# Reshaping a minibinder against a Commensalibacter methyltransferase domain

The target is a methyltransferase small domain-containing protein from Commensalibacter.

Target sequence: MSQQRHEHDWYVEPPECVEKLIEVEKFFGYSILDPCCGKGTIPAVFLDEGYLNVECHDLVDRNIERISLQKRFKQQDFLKSSKDKKWDTIVTNPPFKDAVPIIEEALKVTNYKVCALLRLAFLESEKRTAFFKKSPLARIWVMKDRVTMYSGDYQGKKKFSGTQVYAWFVFEHGWHGPTQIERV

Starting binder: DEDEDDDEEDEERLAGFIARLRALRAEEDDDDDSEDAEAFREFFERLMEGDDEEQLASFRRFRKLRRELAADGDLDGAEARYLRKLLRRIDR

Structure prediction before any mutation:
Amino acid sequence: MSQQRHEHDWYVEPPECVEKLIEVEKFFGYSILDPCCGKGTIPAVFLDEGYLNVECHDLVDRNIERISLQKRFKQQDFLKSSKDKKWDTIVTNPPFKDAVPIIEEALKVTNYKVCALLRLAFLESEKRTAFFKKSPLARIWVMKDRVTMYSGDYQGKKKFSGTQVYAWFVFEHGWHGPTQIERV
Amino acid sequence: DEDEDDDEEDEERLAGFIARLRALRAEEDDDDDSEDAEAFREFFERLMEGDDEEQLASFRRFRKLRRELAADGDLDGAEARYLRKLLRRIDR
């Protein structure tokens, strides 16, 4: 049975979601990559918040208008590209269907942590059991306020009612304790 | 109006900060590969890549974190180590 929601899985996150992550996670002195940056909302918030060690990649060049992001942008297929460097952190809003392989690749190329913005339902499903057993999921920051998402295809910024709970899933290298869950 | 005056004051402080960083960078021995020199060069290069608003935001963040370090604020060990590396170069 086809799911109507697949055509809307790709949402542009509100900047407020990224601002809340910065309030609760540490980034100063760490390099930051968004490998699924879209039009660059996540890296733009980091720049606006004073974190300048930021790179952004995407499979598709969506003609980012902000000049400082143009300098930091590379068009790359994160899952297929050869990588000869590591970053400290990855912060990204990946397509839900590709979340597992993106996080797995991100863990291979980071030395500190991976922060992925996903629907809370990502935590469900028997098919992800093996992934969660082997992945160092340290924290889940659950968005407590309604999050208004926009389709990446809209130009006039039509709002979608927040019908899903979103959270930052934070995978931290070396984490061995139980996953911590907080509201934010 | 009052917000504009605060921004102008911070823009002057930023200009002084950048001028000091440029002077420190110009005096630096290019063969110095110490951790402090590397942290300073990276911080300087990333700051210079930013536009005026991004430089101002970075200056305000640096100032805030410097205060947090002095007050035993909410910094992790790696953040504190990185900031101390920068301050050893900047405060000389």

However plausible they seem, the structures and binding effects described here are all computed, and none is measured.

## Helices 2 and 4

Q: What happens when the starting binder takes G50L, in the loop after helix 2, and Y82H, in helix 4?

A: The modelled interaction gets weaker, so the start remains the running best. H82 lies against target F28 and G29, as the tyrosine does, while L50 only grazes target L47, L52, S68 and R72. The contacts offer no clear cause, and neither change can be blamed alone.

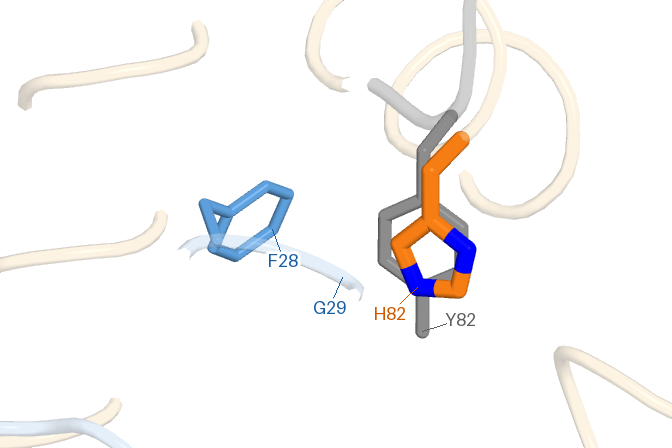
Y82H beside target F28 and G29, with the old side chain in gray, the new one in orange and the target's residues in blue. Dashes in these pictures mark polar contacts in a single prediction; a bond that most other predictions lack is treated as absent in the text.

Q: How does the binder fare with D74A, in the loop before helix 4, plus L83F?

A: This mutant shows a large predicted loss. A74 keeps the backbone hydrogen bond to target K26 but cannot form aspartate's salt bridge, and binder D76 loses its hydrogen bond to target Y30. Position 83 touches target F28 either way. The missing polar contacts may matter, though the bulkier F83 could also contribute.

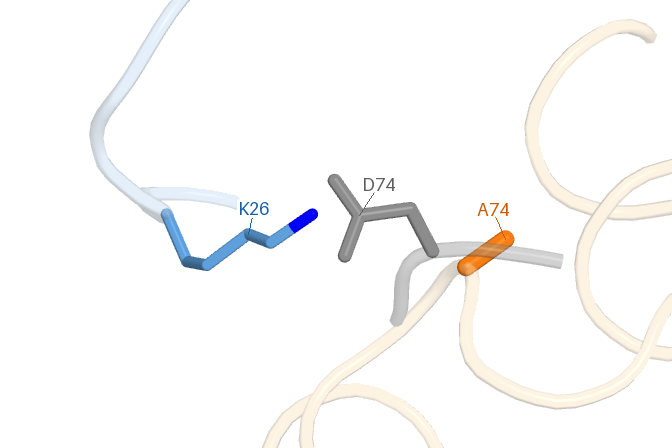
D74A next to target K26.

Q: What does F43H do in helix 2?

A: It is predicted to be very harmful. Binder F43 has no consistent contact with the target, and the mutant cannot be placed reliably, so contacts cannot explain the result.

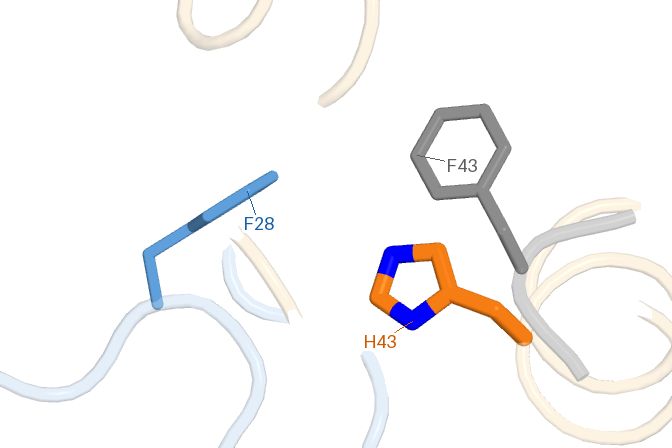
F43H overlaid on the earlier design's pose, with target F28.

Q: What about R46L, in helix 2, together with G50L?

A: The pair brings a predicted gain and becomes the running best. Binder R46 forms a salt bridge with target E55 and a hydrogen bond with N53, but sits near the similarly charged R72. L46 gives up those bonds, stays against target L52 and N53, and hydrogen-bonds to R72 through its backbone. Binder L50, F43 and L47 also settle against target L52. This nonpolar cluster and the relief of repulsion probably help, though neither change is tested alone.

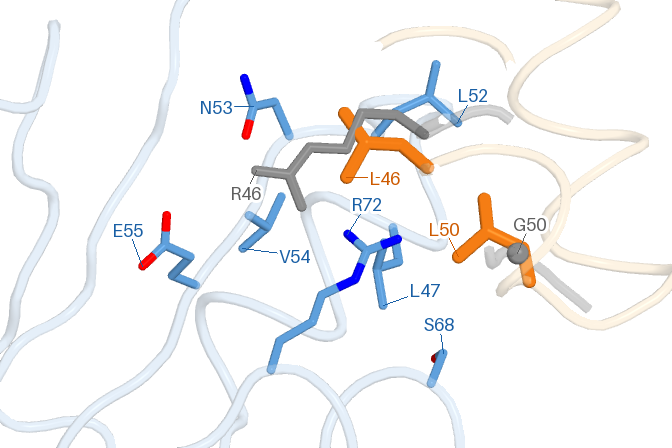
R46L and G50L among target residues including L47, L52, N53, E55 and R72.

## Helix 4 and target F28 and G29

Q: With L46 and L50 carried forward, what do Y82L and L83M do?

A: The modelled interaction gets much weaker. Binder Y82 rests on target F28 and G29, and L83 brushes F28, but neither replacement holds a lasting contact. Helix 3 also loses contacts with target L47, G50 and L52, suggesting that the effect spreads beyond helix 4.

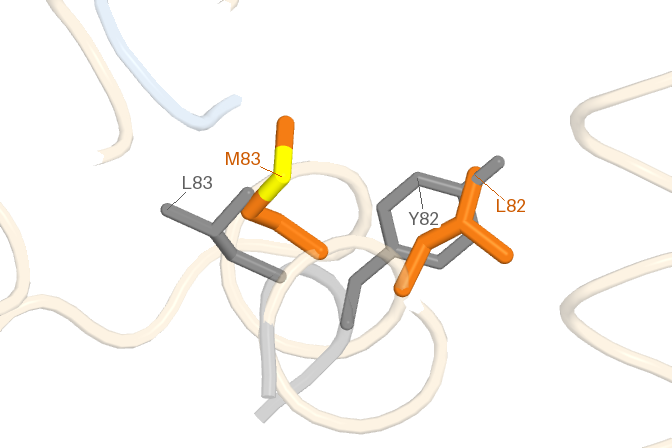
Y82L and L83M, with the old binder overlaid on the new pose and no target residue near enough to draw.

Q: How does Y82V fare alone?

A: The result is a predicted loss. Valine still reaches target F28 and G29, although binder R61 loses touch with F28. A small, beta-branched side chain offers less surface than a ring and suits helices poorly, and either feature could be responsible.

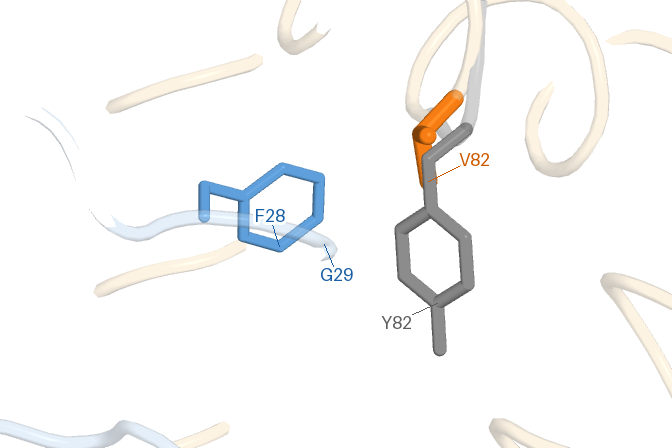
Y82V alongside target F28 and G29.

## The surface around target Y30, L47 and L52

Q: What does F43H do in the binder that carries L46 and L50?

A: Here it is predicted to be helpful, and this mutant becomes the running best. Histidine keeps phenylalanine's contact with target L52. Binder E42 now touches and hydrogen-bonds to target Y30, and L50 meets target L47, while binder S58 and R61 give up some packing. Since the same change fares badly in the starting binder, its value appears to depend on the neighbouring leucines.

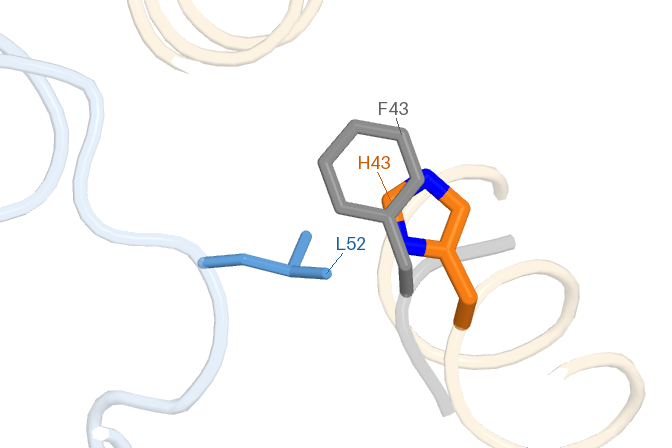
F43H against target L52.

Q: With H43 also carried forward, what follows from the charge reversal E54R in helix 3?

A: The modelled interaction weakens. Binder E54 lies against target L47, forms a salt bridge with R66 and hydrogen-bonds to S68, despite the nearby negative D48. Arginine pairs with D48 instead, but loses both of those bonds and brings positive charge near R66. The binder shifts, suggesting that the new salt bridge is a poor substitute.

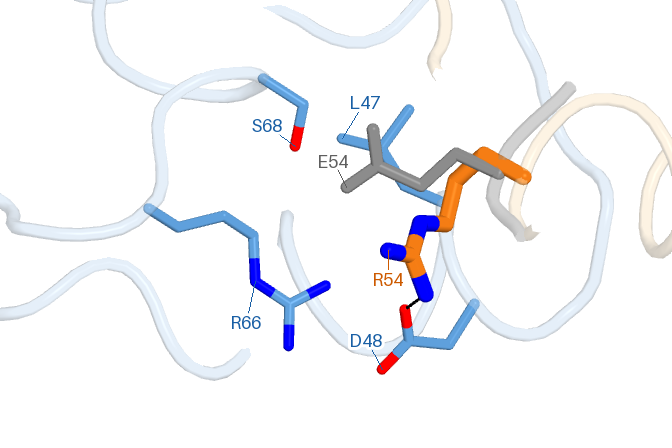
E54R with target L47, D48, R66 and S68.

Q: What is the effect of Y82L by itself?

A: It is predicted to be harmful. In the running best, Y82 leans on target Y30, whereas leucine finds no stable partner. Binder E42 loses its hold on Y30 too, so the ring may help keep this region aligned.

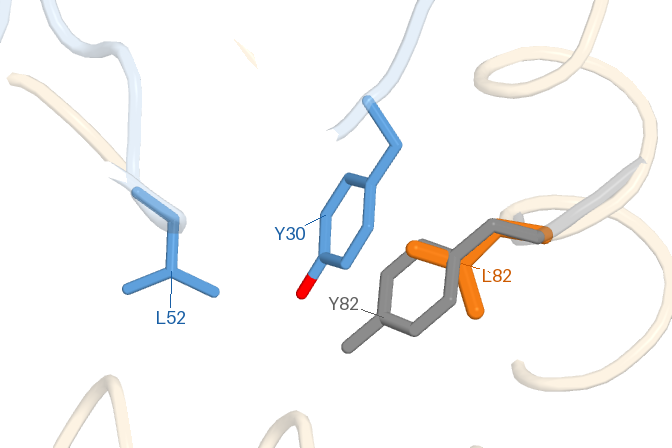
Y82L near target Y30 and L52.

Q: How do E49L in helix 2 and S58V in helix 3 work out together?

A: They give a large predicted loss. L49 still touches target K71 but loses glutamate's salt bridge to R72. V58 sits more closely against target G50 and L52 than serine does, while binder E42 parts from target Y30. The added packing seems not to repay the lost polar contacts, although the two changes cannot be separated.

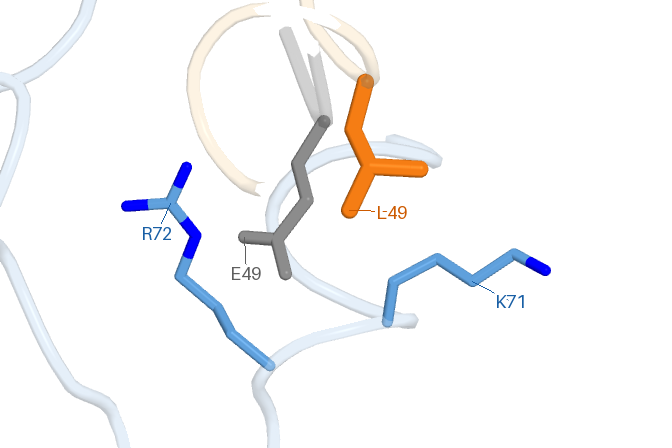
E49L beside target K71 and R72.

Q: What does L50F do in the loop?

A: The modelled interaction gets weaker. Leucine rests on target L47, and phenylalanine reaches L52, S68 and R72 as well. However, the binder moves, separating its H43 from target L52 and its E42 from target Y30. The larger ring may gain local contacts at the expense of the overall fit.

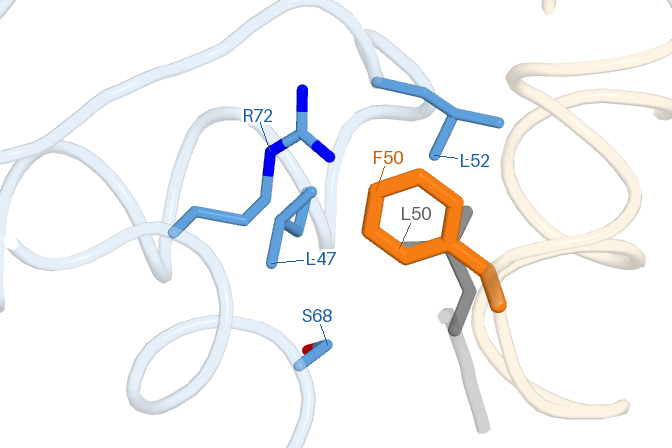
L50F amid target L47, L52, S68 and R72.

## Binder position 82 and target Y30

Q: What comes of combining S58A with Y82H?

A: The pair is predicted to be harmless but no improvement, so it is not kept. Position 58 only skims the target as either serine or alanine. H82 preserves tyrosine's contact with target Y30 and adds a hydrogen bond, suggesting that another flat, polar ring can serve here.

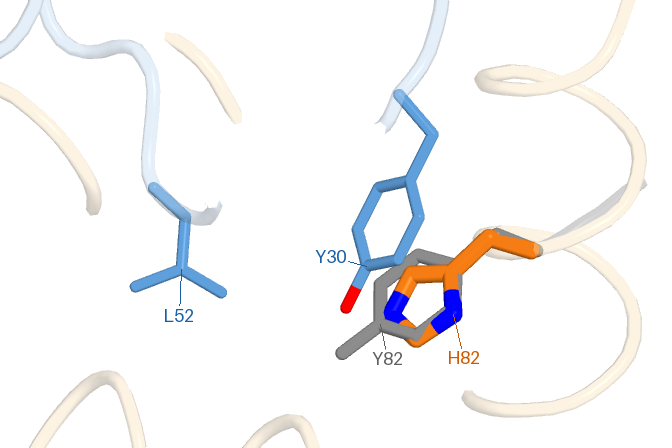
Y82H with target Y30 and L52.

Q: And if Y82H comes with E11R, in helix 1?

A: The modelled interaction is about as strong as before, and the running best stands. Neither residue at binder position 11 engages the target steadily, and H82 again touches and hydrogen-bonds to target Y30. That extra bond brings no evident advantage in either mutant.

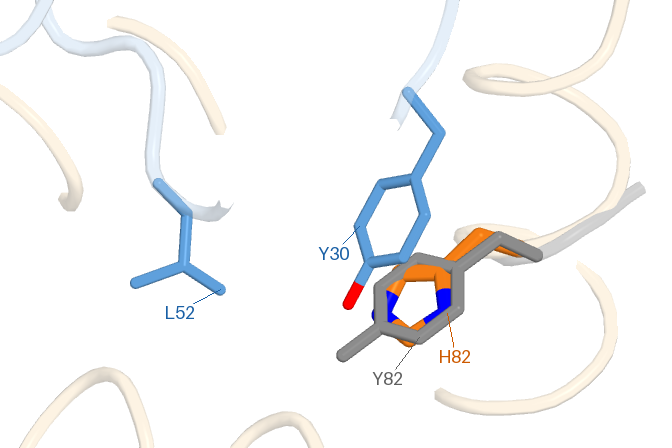
Y82H in the mutant carrying E11R, beside target Y30 and L52.

## The binder's charged side chains and their neighbours

Q: How does the binder respond to L46F with E54Q?

A: There is a large predicted loss. The mutant has no dependable placement, so its contacts are unknown. Phenylalanine might crowd the site that L46 fills beside target L52 and N53, and glutamine lacks the charge that pairs E54 with target R66, but both explanations are conjecture.

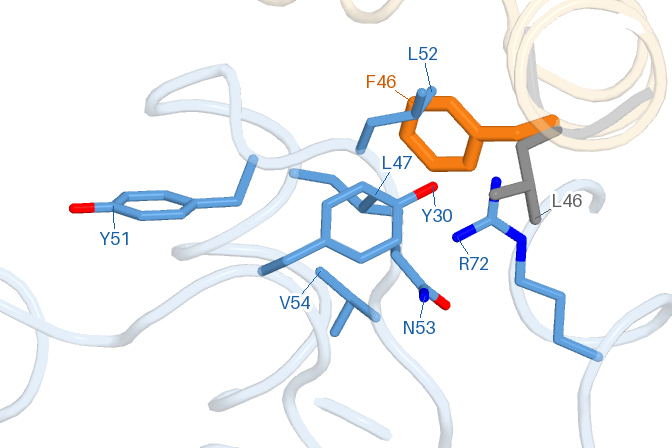
L46F overlaid on the earlier design's pose, with target residues including L52, N53 and R72.

Q: What does E79I do in helix 4?

A: It is predicted to be very harmful. Binder E79 makes only glancing contact with target G29 and Y30, yet the isoleucine mutant yields no trustworthy complex. Those light contacts do not account for so large an effect.

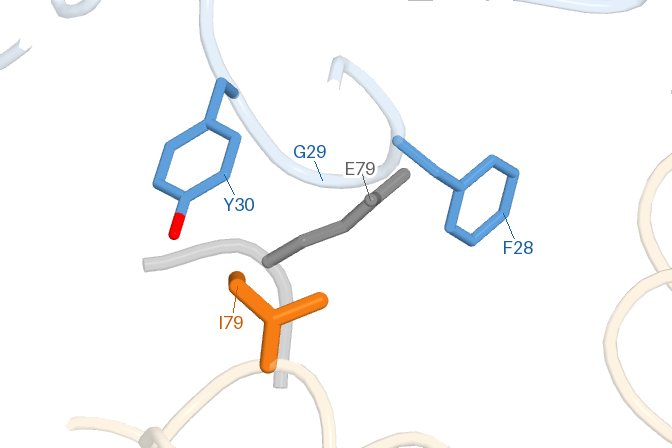
E79I near target F28, G29 and Y30.

Q: What about E42Y, in helix 2, paired with L50T?

A: The modelled interaction becomes far weaker. Position 42 trades target Y30 for a hydrogen bond to N53, and position 50 moves from target L47 to L52. As the binder shifts, H43 leaves target L52 and L46 loses its backbone bond to target R72. Either change could be unsettling helix 2.

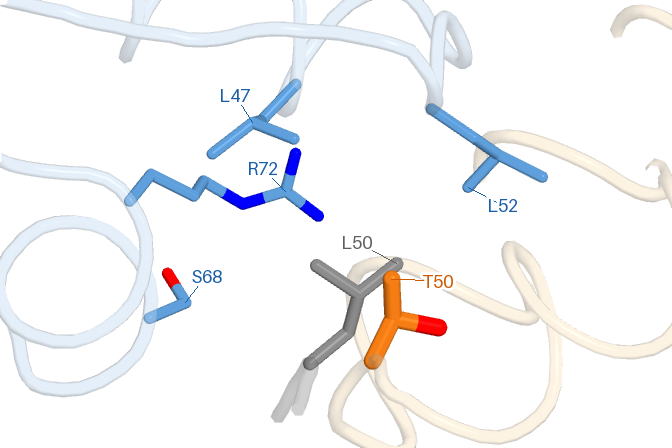
L50T with target L47, L52, S68 and R72.

Q: How does a mutant with E54V and E79T fare?

A: A large predicted loss follows. V54 stays against target L47 but cannot make glutamate's bonds to R66 and S68. T79 engages more closely than E79, touching target F28 and hydrogen-bonding to its backbone. The binder also shifts, breaking the bonds from E42 to target Y30 and from L46 to target R72. These losses plausibly outweigh the new contacts.

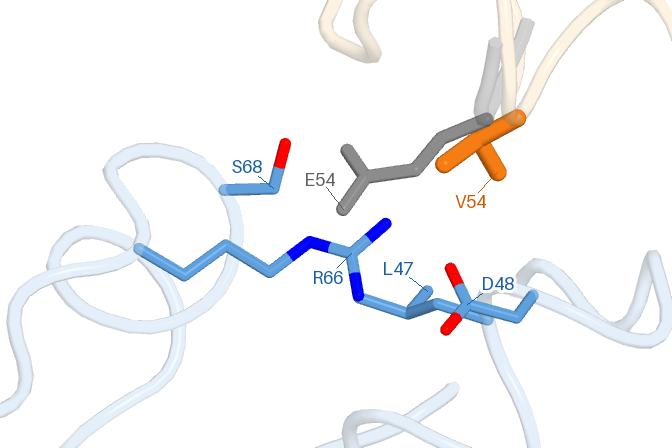
E54V among target L47, D48, R66 and S68.

Q: What happens with the charge reversal R61E in helix 3?

A: It is predicted to be highly harmful. Binder R61 lies across target G50 and Y51 and hydrogen-bonds to Y51, while the mutant cannot be positioned with confidence. Glutamate is shorter and may be repelled by the nearby target E49.

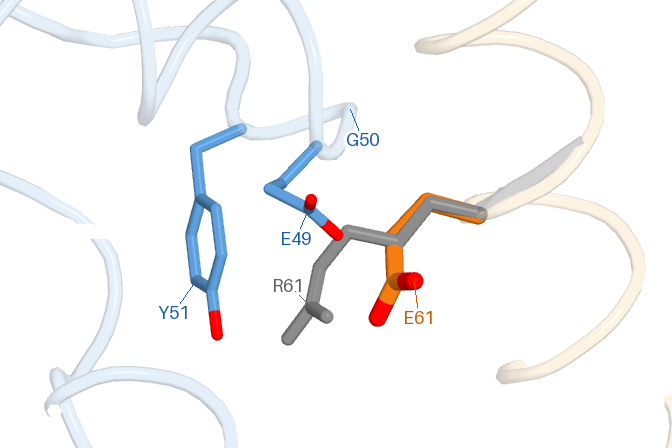
R61E overlaid on the earlier design's pose, with target E49, G50 and Y51.

## The whole interface

The best design overall carries F43H, R46L and G50L. Its complex is modelled with confidence, and its predicted interaction is far stronger than that of the start.

Final binder: DEDEDDDEEDEERLAGFIARLRALRAEEDDDDDSEDAEAFREHFELLMELDDEEQLASFRRFRKLRRELAADGDLDGAEARYLRKLLRRIDR

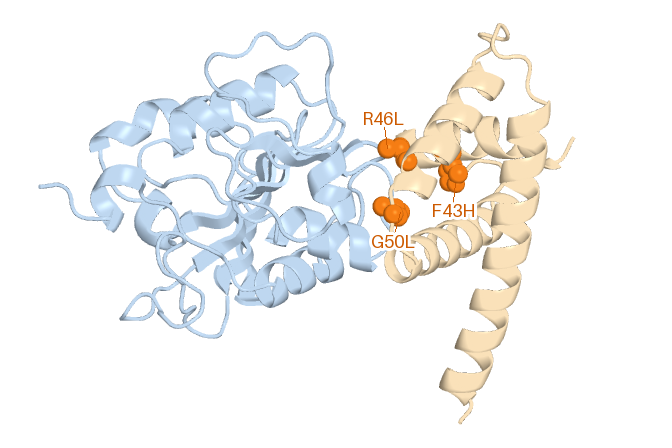
The whole final complex, with the target in pale blue, the binder in pale orange and side chains that differ from the start as orange spheres.

The predictions favor a compact, largely nonpolar centre, with binder H43, L46 and L47 around target L52, and binder L50 against target L47. Leucine appears to be a suitable size at positions 46 and 50, and histidine at 43 is favored only with those leucines present.

Around this centre, they favor matched polar partners: binder E49 with target R72, binder E54 with target R66 and S68, and binder R61 with target Y51. Target Y30 is met by binder E42 and a ring at position 82, where tyrosine and histidine appear comparable in the final setting. Binder E79 is worth keeping despite its light contact, and possibly D74 too.

The predictions argue against reversing the charge at binder positions 54 or 61, and against leucine or valine at 82, phenylalanine at 50 and isoleucine at 79. Replacing E42 or E49, neutralizing E54 and enlarging L46 also look unfavorable, though that evidence comes only from paired changes. Extra local contact is not favored when it displaces the binder from these partners.